# Substitutions in a nanobody against glutamyl-tRNA synthetase

The target was glutamyl-tRNA synthetase from Nocardiopsis, possibly a single domain of it.

Target sequence: MKPGIGAEMLTASIAAFSDESLTWDAESLKGALEQAGAAQGLKLGKAQAPVRAAVTGRAVGLSLFESLELLGRERILERLRAALERLNT

Starting nanobody, numbered sequentially: QVQLQESGGGLVQPGGSLRLSCAASGFTIRRNTMGWFRQAPGKEREFVAASIVIAGLTNYADSVKGRFTISTDNAKNTVYLQMNSLNSGDTAVYYCAAAVKPNIFNTRPEKYDYWGQGTQVTVSS

Predicted complex (target, then binder):
Amino acid sequence: MKPGIGAEMLTASIAAFSDESLTWDAESLKGALEQAGAAQGLKLGKAQAPVRAAVTGRAVGLSLFESLELLGRERILERLRAALERLNT
Amino acid sequence: QVQLQESGGGLVQPGGSLRLSCAASGFTIRRNTMGWFRQAPGKEREFVAASIVIAGLTNYADSVKGRFTISTDNAKNTVYLQMNSLNSGDTAVYYCAAAVKPNIFNTRPEKYDYWGQGTQVTVSS
């Protein structure tokens, strides 16, 4: 994975998930990430990879978006920001 | 219809401070990458700082870290650059820029979609 693609998607995801108007449920989160990925020229599968890596947790049997919903906006943003910071070194 | 208008430039002594402003119209700064660049005579335009307000992200060129601070006032749709501990190397025309794609690590001018006309900062001894 190229460092620029990961940083771009993490940045776009933080921006999308920081929007208070975004309903925090799995369907809405999937749509927001899909739209953010499309803006970067990526399909959802590639777009979600940096987000999945950043927010890895015990989500056995759950999709990424169900895991995001369960963990909540604040915790997810903390993990995404931490992942972005690691790429900035 | 997008316009960026810089202000606050001027003449300042070494060690002094200036605060630049960039008023935006035609779009909301909160969701965009807002950046500051500068260009000294005979040199290429260089990155100074960037912010993505909604994401709470900032990035600074190494040469200004610790001395310059980018900030925003969303109610006024305005971006600021506080410049402290100025030295002669900071003399340049300063430009405000905006990019619709949120990428805090992109420091190249061609990645920015909208530009102001610039404001002159002169640090003289």

All structures and outcomes here are computer predictions of binding, and none was measured.

## The CDR2 and CDR3 loops

The first mutant, Ile54Phe with Ala55Pro in CDR2, was a poorer predicted binder than the starting nanobody. Neither could be placed reliably on the target, so no contacts explained the difference. The starting sequence remained the working design.

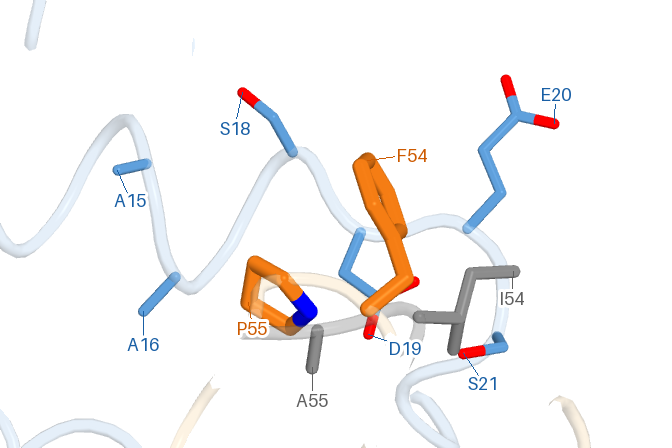
Ile54Phe and Ala55Pro near target Ala15, Ser18 and Asp19, with the old binder overlaid on the new pose, old side chains gray, new ones orange and target residues blue. These views use one predicted model apiece and draw its polar contacts as dashes; the text follows the consensus of the predictions, so the two can differ.

Lys101Val with Ile104Lys, in CDR3, also gave a poorer predicted binder. Moving the positive charge along the loop left the binding mode just as uncertain, and the pair was dropped.

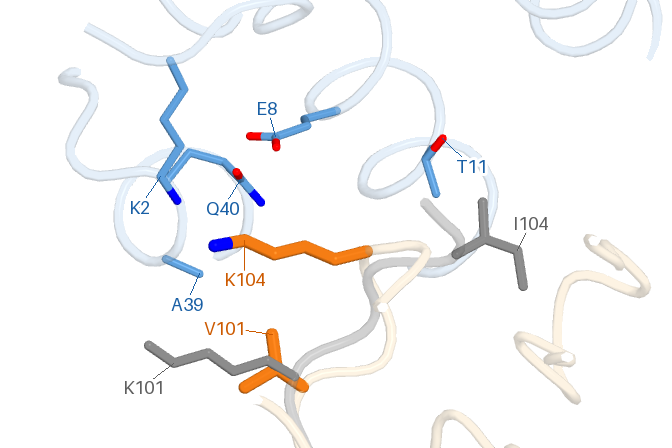
Lys101Val and Ile104Lys near target Glu8, Thr11 and Gln40, with the old binder overlaid on the new pose.

Pro102Met with Asn103Met made a much better predicted binder, which became the working design. A defined complex emerged, with Met103 lying against target Ala12 and Ala15, while Met102 had no consistent partner. Helical alanines leave a shallow nonpolar surface that a flexible methionine can cover, and removing proline may also have freed the loop. Either substitution could have been responsible.

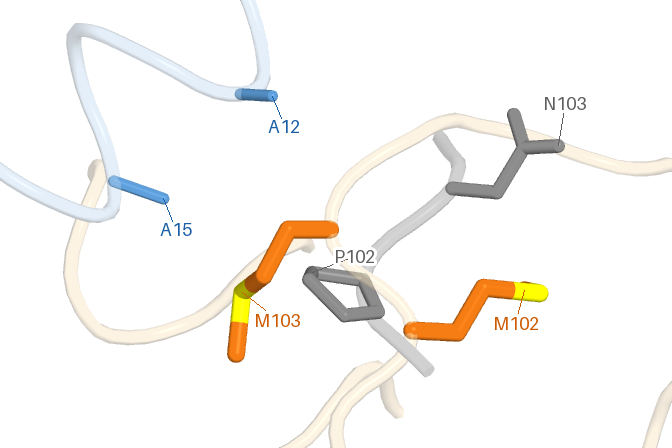
Pro102Met and Asn103Met beside target Ala12 and Ala15, with the old binder overlaid on the new pose.

## Around target Asp19 and Glu8

Combining Arg31Tyr in CDR1 with Met102Tyr produced a much poorer predicted binder. Arg31 had formed a salt bridge with Asp19, in a target loop, which neutral tyrosine cannot do. That loss may explain why the complex became uncertain, although the ring at 102 could have contributed.

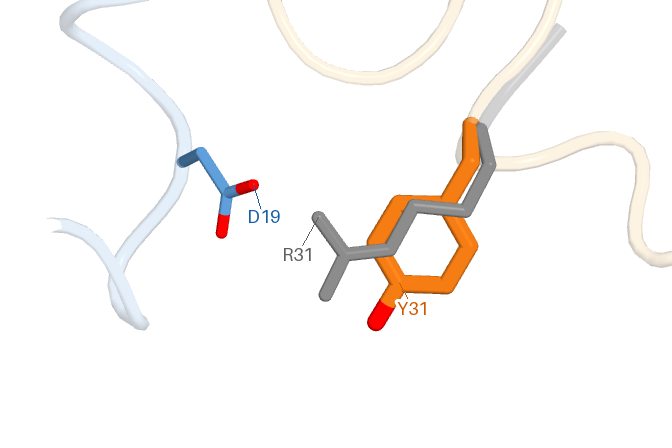
Arg31Tyr beside target Asp19.

The mutant carrying Val53Ser, Ile104Leu and Thr107Tyr was a better predicted binder and took over as the working design. Positions 53 and 107 had no lasting target contact before or after. Ile104 had rested against target Glu8 and Gln40, whereas Leu104 hydrogen-bonded to Glu8 through its backbone.

The nanobody also shifted. Met102 replaced Met103 on target Ala12 and Ala15 and gained a backbone hydrogen bond to target Gln40. Leucine branches farther from the backbone than isoleucine and may have let the loop settle differently, but its effect was not isolated.

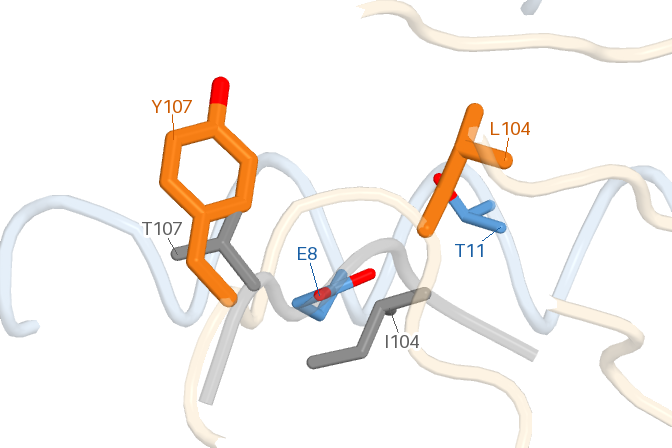
Ile104Leu and Thr107Tyr near target Glu8 and Thr11, with the old binder overlaid on the new pose.

Arg31His with Phe105Ser yielded a far poorer predicted binder that could not be positioned reliably. Phe105 had covered target Ala7, Glu8, Leu84 and Asn88, with its backbone bonded to Glu8. Serine is too small to cover that patch, and mostly uncharged histidine is a weak partner for target Asp19, so two anchors were probably weakened together.

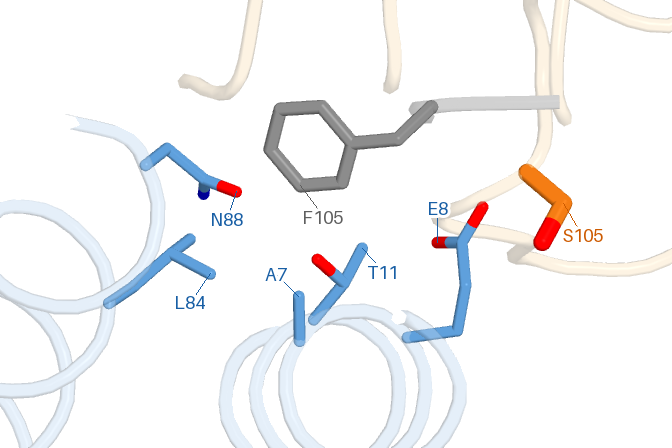
Phe105Ser near target Ala7, Glu8, Leu84 and Asn88, with the mutant overlaid on the earlier pose.

## Along the target helix from Glu8 to Ser18

With Met102Trp and Met103Lys, the nanobody was a much poorer predicted binder. Trp102 only grazed target Ala39 and Gln40, giving up methionine's hold on the two alanines, and Lys103 lost Met103's faint contact with target Glu8. Leu104 and Phe105 lost their backbone bonds to Glu8, and Phe105 left target Leu84. A bulky ring at 102 may have displaced the neighbouring stretch of loop.

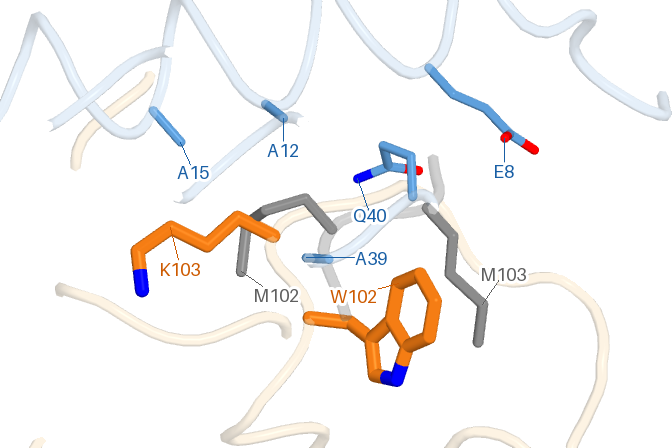
Met102Trp and Met103Lys with target Glu8, Ala12, Ala15, Ala39 and Gln40.

Ile54Gln with Met102Leu was a poorer predicted binder than the working design. Ile54 had spanned target Ala15, Ser18 and Asp19, but glutamine kept only Ala15, adding a hydrogen bond to its backbone. Leu102 preserved the backbone bond to target Gln40 but no longer covered the alanines, perhaps for lack of reach. Arg31's salt bridge and Asn106's backbone bond to target Glu8 also vanished. One new hydrogen bond apparently could not offset these losses.

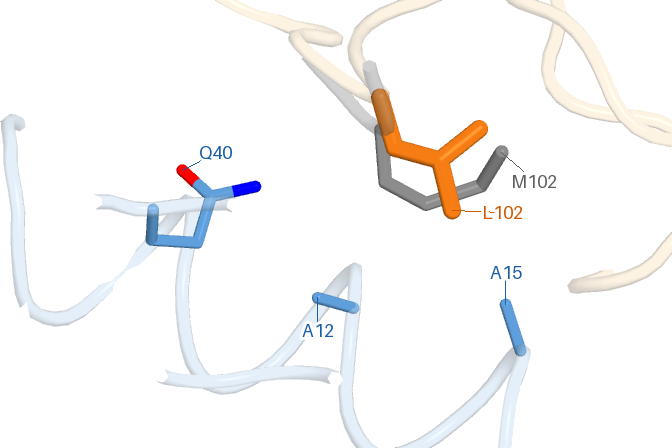
Met102Leu with target Ala12, Ala15 and Gln40.

Leu104Thr, Phe105Asn and Asn106Glu together gave a far poorer predicted binder, with no dependable placement. All three original residues had bonded to target Glu8 through their backbones. Such bonds can survive a side-chain change, but only if the loop keeps its shape. Removing the aromatic ring and putting a negative charge near Glu8 plausibly worked against that.

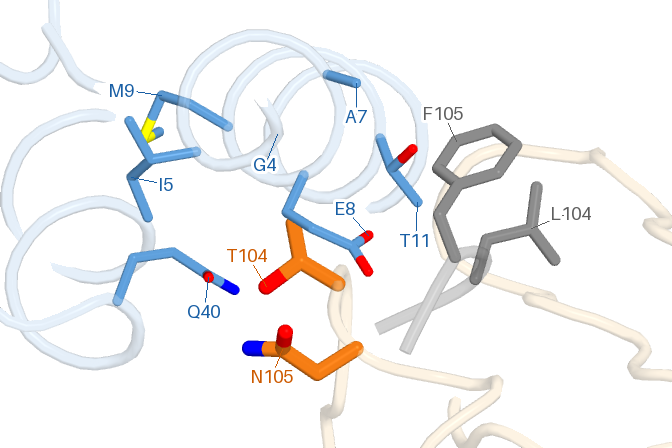
Leu104Thr and Phe105Asn near target Ala7, Glu8 and Thr11, with the mutant overlaid on the earlier pose.

A much poorer predicted binder also came from Arg31Lys, Ile54His and Leu104Lys. Lys31 kept the salt bridge to target Asp19 and added one to Glu20. His54 touched target Ala15 and Ser18 and bonded to the Ala15 backbone. Lys104, however, traded the bond to target Glu8 for glancing contacts with Thr11, Ala39 and Gln40.

The nanobody moved, bringing Met103 onto target Ala15 and Phe105 onto Thr11, while Met102 lost both alanines and its bond to Gln40. The extra salt bridge seemingly counted for less than the original seating of CDR3.

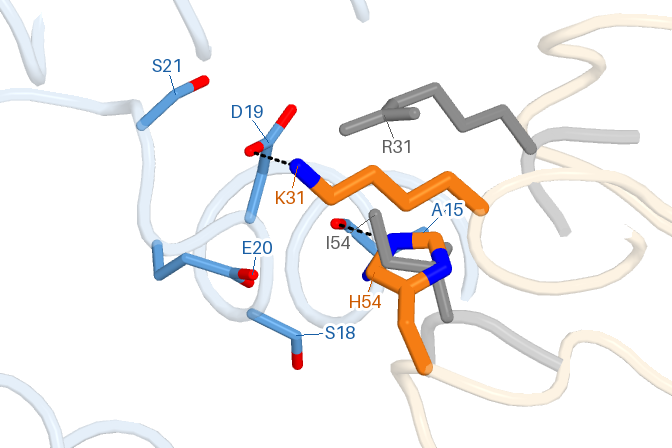
Arg31Lys and Ile54His with target Ala15, Ser18, Asp19 and Glu20.

## Around target Thr11 and Leu84

Ile54Val, Leu57Ile and Phe105Tyr made a far poorer predicted binder, whose position was uncertain. Leu57 had nestled against target Thr11, Ile14 and Leu84, a largely nonpolar patch. Each substitution was conservative, but shortening residue 54, moving the branch at 57 and adding a hydroxyl at 105 may together have spoiled a close fit.

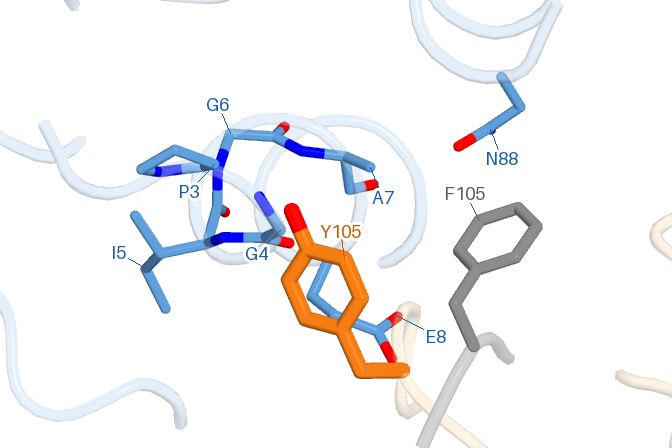
Phe105Tyr near target Ala7, Glu8 and Asn88, with the mutant overlaid on the earlier pose.

The mutant with Lys101Gly, Met103Asn and Phe105Tyr was likewise a much poorer predicted binder. Gly101 lost lysine's contact with target Gln40, and Asn103 found no stable partner. Tyr105 lay against target Pro3, Glu8 and Thr11, away from Leu84 and Asn88, suggesting that its hydroxyl did not suit the phenylalanine site. Leu104 reached target Thr11 and Tyr107 bonded to the backbone of target Met1. However, Ile54 left target Ala15, and Met102 lost Ala12 and its bond to Gln40.

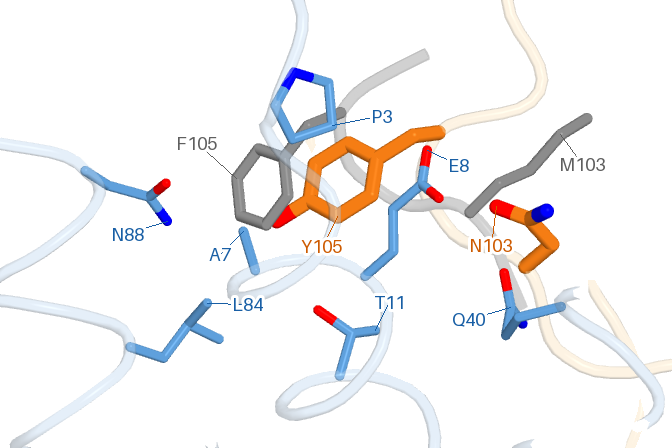
Met103Asn and Phe105Tyr with target Pro3, Glu8, Thr11, Leu84 and Asn88.

Introducing Ala55Leu, Leu57Tyr and Phe105Ser left a far poorer predicted binder and no well-defined complex. Ala55 had sat against target Ile14 and Ala15, with a backbone bond to target Arg81. Larger residues at 55 and 57 probably crowded that surface, while serine again removed the ring at 105.

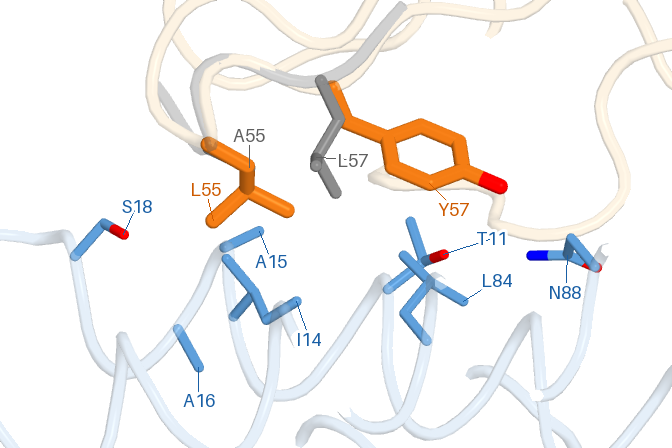
Ala55Leu and Leu57Tyr near target Thr11, Ile14, Ala15 and Leu84, with the mutant overlaid on the earlier pose.

Met103Asp with Phe105Ile was a much poorer predicted binder and could not be placed with confidence. Met103 had only brushed target Glu8, but aspartate there could be repelled by it. Isoleucine kept position 105 nonpolar, yet lacked the broad, flat face that had bridged the Ala7 and Leu84 regions of the target.

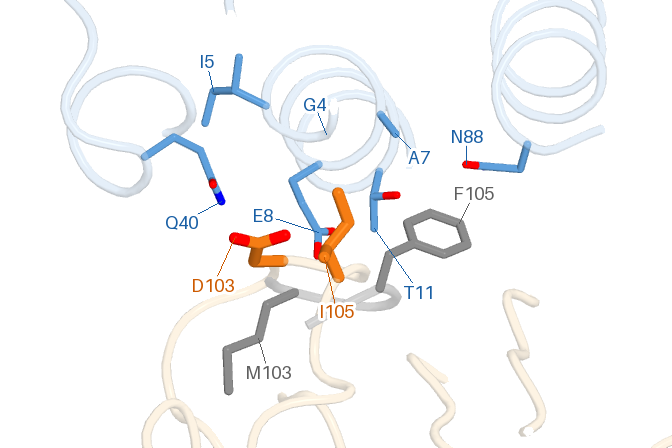
Met103Asp and Phe105Ile near target Ala7, Glu8 and Asn88, with the mutant overlaid on the earlier pose.

## CDR3 and CDR2 across the helical face

Lys101Trp, Met102Ala and Met103His resulted in a far poorer predicted binder with an unresolved binding mode. Alanine presumably could not cover target Ala12 and Ala15 as methionine had. Tryptophan may also have been too bulky where Lys101 had lain along target Gln40.

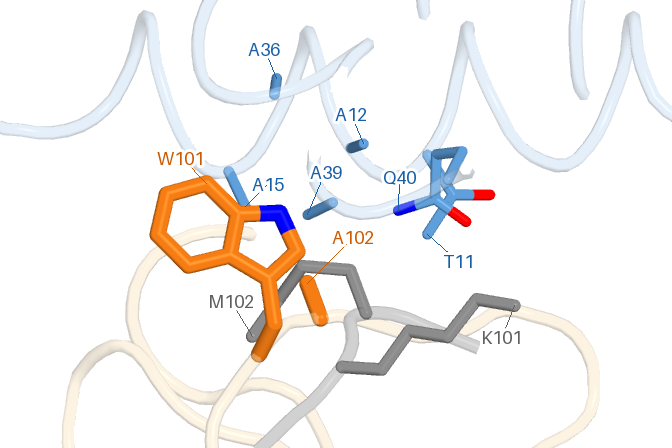
Lys101Trp and Met102Ala with target Ala12, Ala15, Ala39 and Gln40.

Pairing Leu57Ala with Leu104Phe gave a much poorer predicted binder, again without a reliable placement. Alanine would leave a gap over target Thr11, Ile14 and Leu84. Leu104 had engaged the target through its backbone, so a larger side chain offered no obvious gain and might have disturbed the bond to target Glu8.

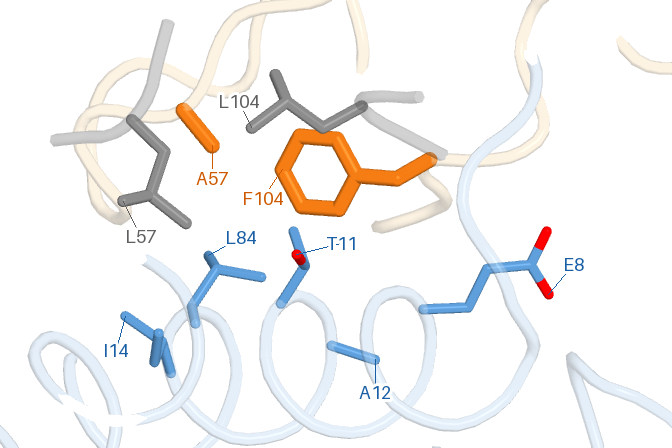
Leu57Ala and Leu104Phe with target Glu8, Thr11, Ile14 and Leu84.

The Ile52Leu, Met102Tyr and Met103Asn mutant was a far poorer predicted binder. Leu52 skimmed target Thr11 and Ala15 just as isoleucine had, and Asn103 made no persistent contact. Tyr102 kept target Ala15 but lost Ala12 and the bond to Gln40. Leu57 slipped off target Ile14, and the backbone bonds from Leu104 and Phe105 to target Glu8 disappeared. As with tryptophan, a ring at 102 seemed to unsettle the loop.

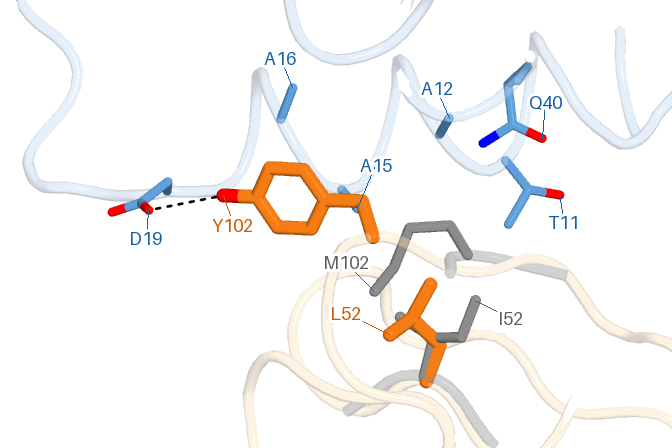
Ile52Leu and Met102Tyr with target Thr11, Ala12, Ala15 and Gln40.

Leu57Met, Leu104Tyr and Asn106Trp also made a much poorer predicted binder, with no clear orientation on the target. Two large rings now flanked Phe105, possibly distorting the backbone that had gripped target Glu8. Methionine may also have fitted the patch around target Ile14 less snugly than leucine.

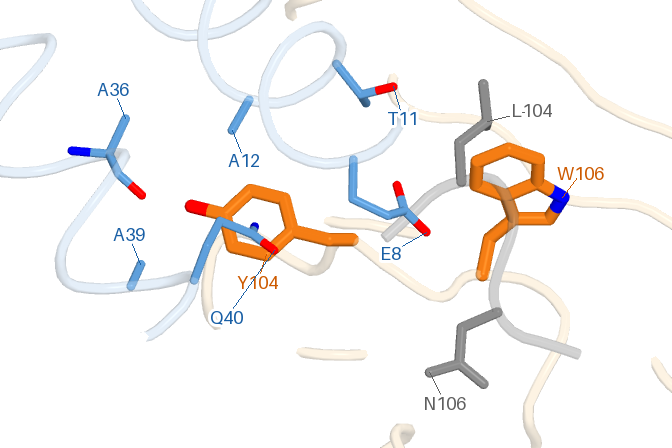
Leu104Tyr and Asn106Trp near target Glu8, Thr11 and Gln40, with the mutant overlaid on the earlier pose.

With Met102Tyr, Met103Asn and Phe105Ile, the result was a far poorer predicted binder. The nanobody shifted, and Asn103 moved onto target Ala15. Tyr102 and Ile105 gave up their predecessors' contacts and merely grazed target Ala39 and Thr11, respectively. Leu104 and Asn106 lost their bonds to target Glu8, consistent with those bonds depending on well-seated side chains nearby.

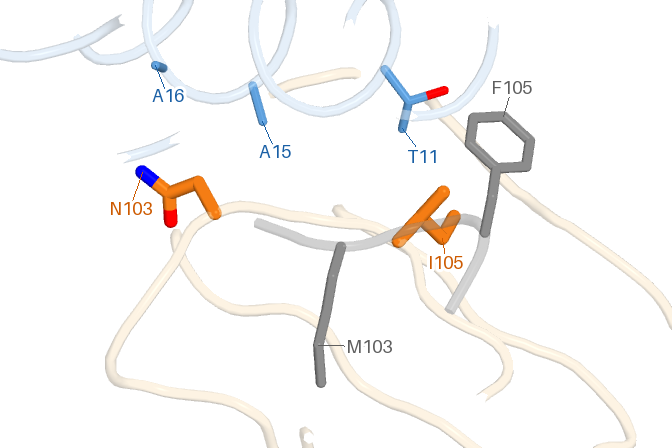
Met103Asn and Phe105Ile near target Thr11, Ala15 and Ala16, with the old binder overlaid on the new pose.

## The resulting interface

The best design carried Val53Ser, Pro102Met, Asn103Met, Ile104Leu and Thr107Tyr. It was a much better predicted binder than the starting nanobody, and its interface was modelled with confidence.

Final sequence: QVQLQESGGGLVQPGGSLRLSCAASGFTIRRNTMGWFRQAPGKEREFVAASISIAGLTNYADSVKGRFTISTDNAKNTVYLQMNSLNSGDTAVYYCAAAVKMMLFNYRPEKYDYWGQGTQVTVSS

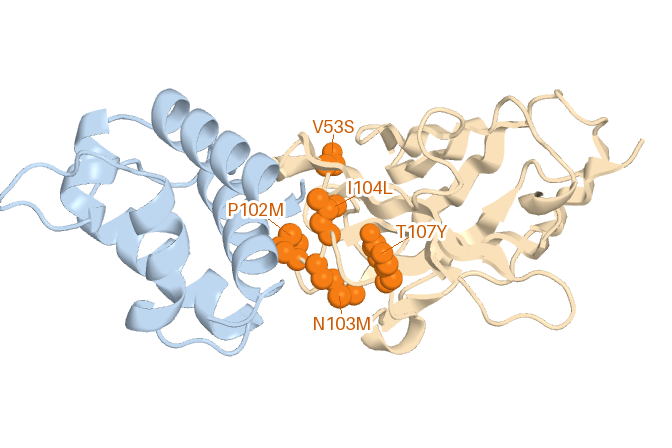
The whole final complex, with the target pale blue, the binder pale orange and side chains that differ from the start as orange spheres.

Every mutant combined substitutions, so preferences at single positions are inferences. The predictions favor close nonpolar coverage of this target's helices. In CDR3, that means a slender methionine at 102 over target Ala12 and Ala15, and phenylalanine at 105 across target Ala7, Glu8, Leu84 and Asn88. In CDR2, it means isoleucine at 54 by target Ala15 and Ser18, a small alanine at 55 by Ile14, and leucine at 57 against Thr11, Ile14 and Leu84.

They also favor a positive residue at 31 facing target Asp19, and Lys101 alongside target Gln40. Backbone hydrogen bonds complete the interface, from binder 55 to target Arg81, from 102 to Gln40, and from Leu104, Phe105 and Asn106 to Glu8.

The predictions argue against rings or shorter side chains at 102, replacing Leu57 or Phe105 even conservatively, and putting acidic or bulky residues near target Glu8. New polar contacts did not pay when they came at the cost of this fit.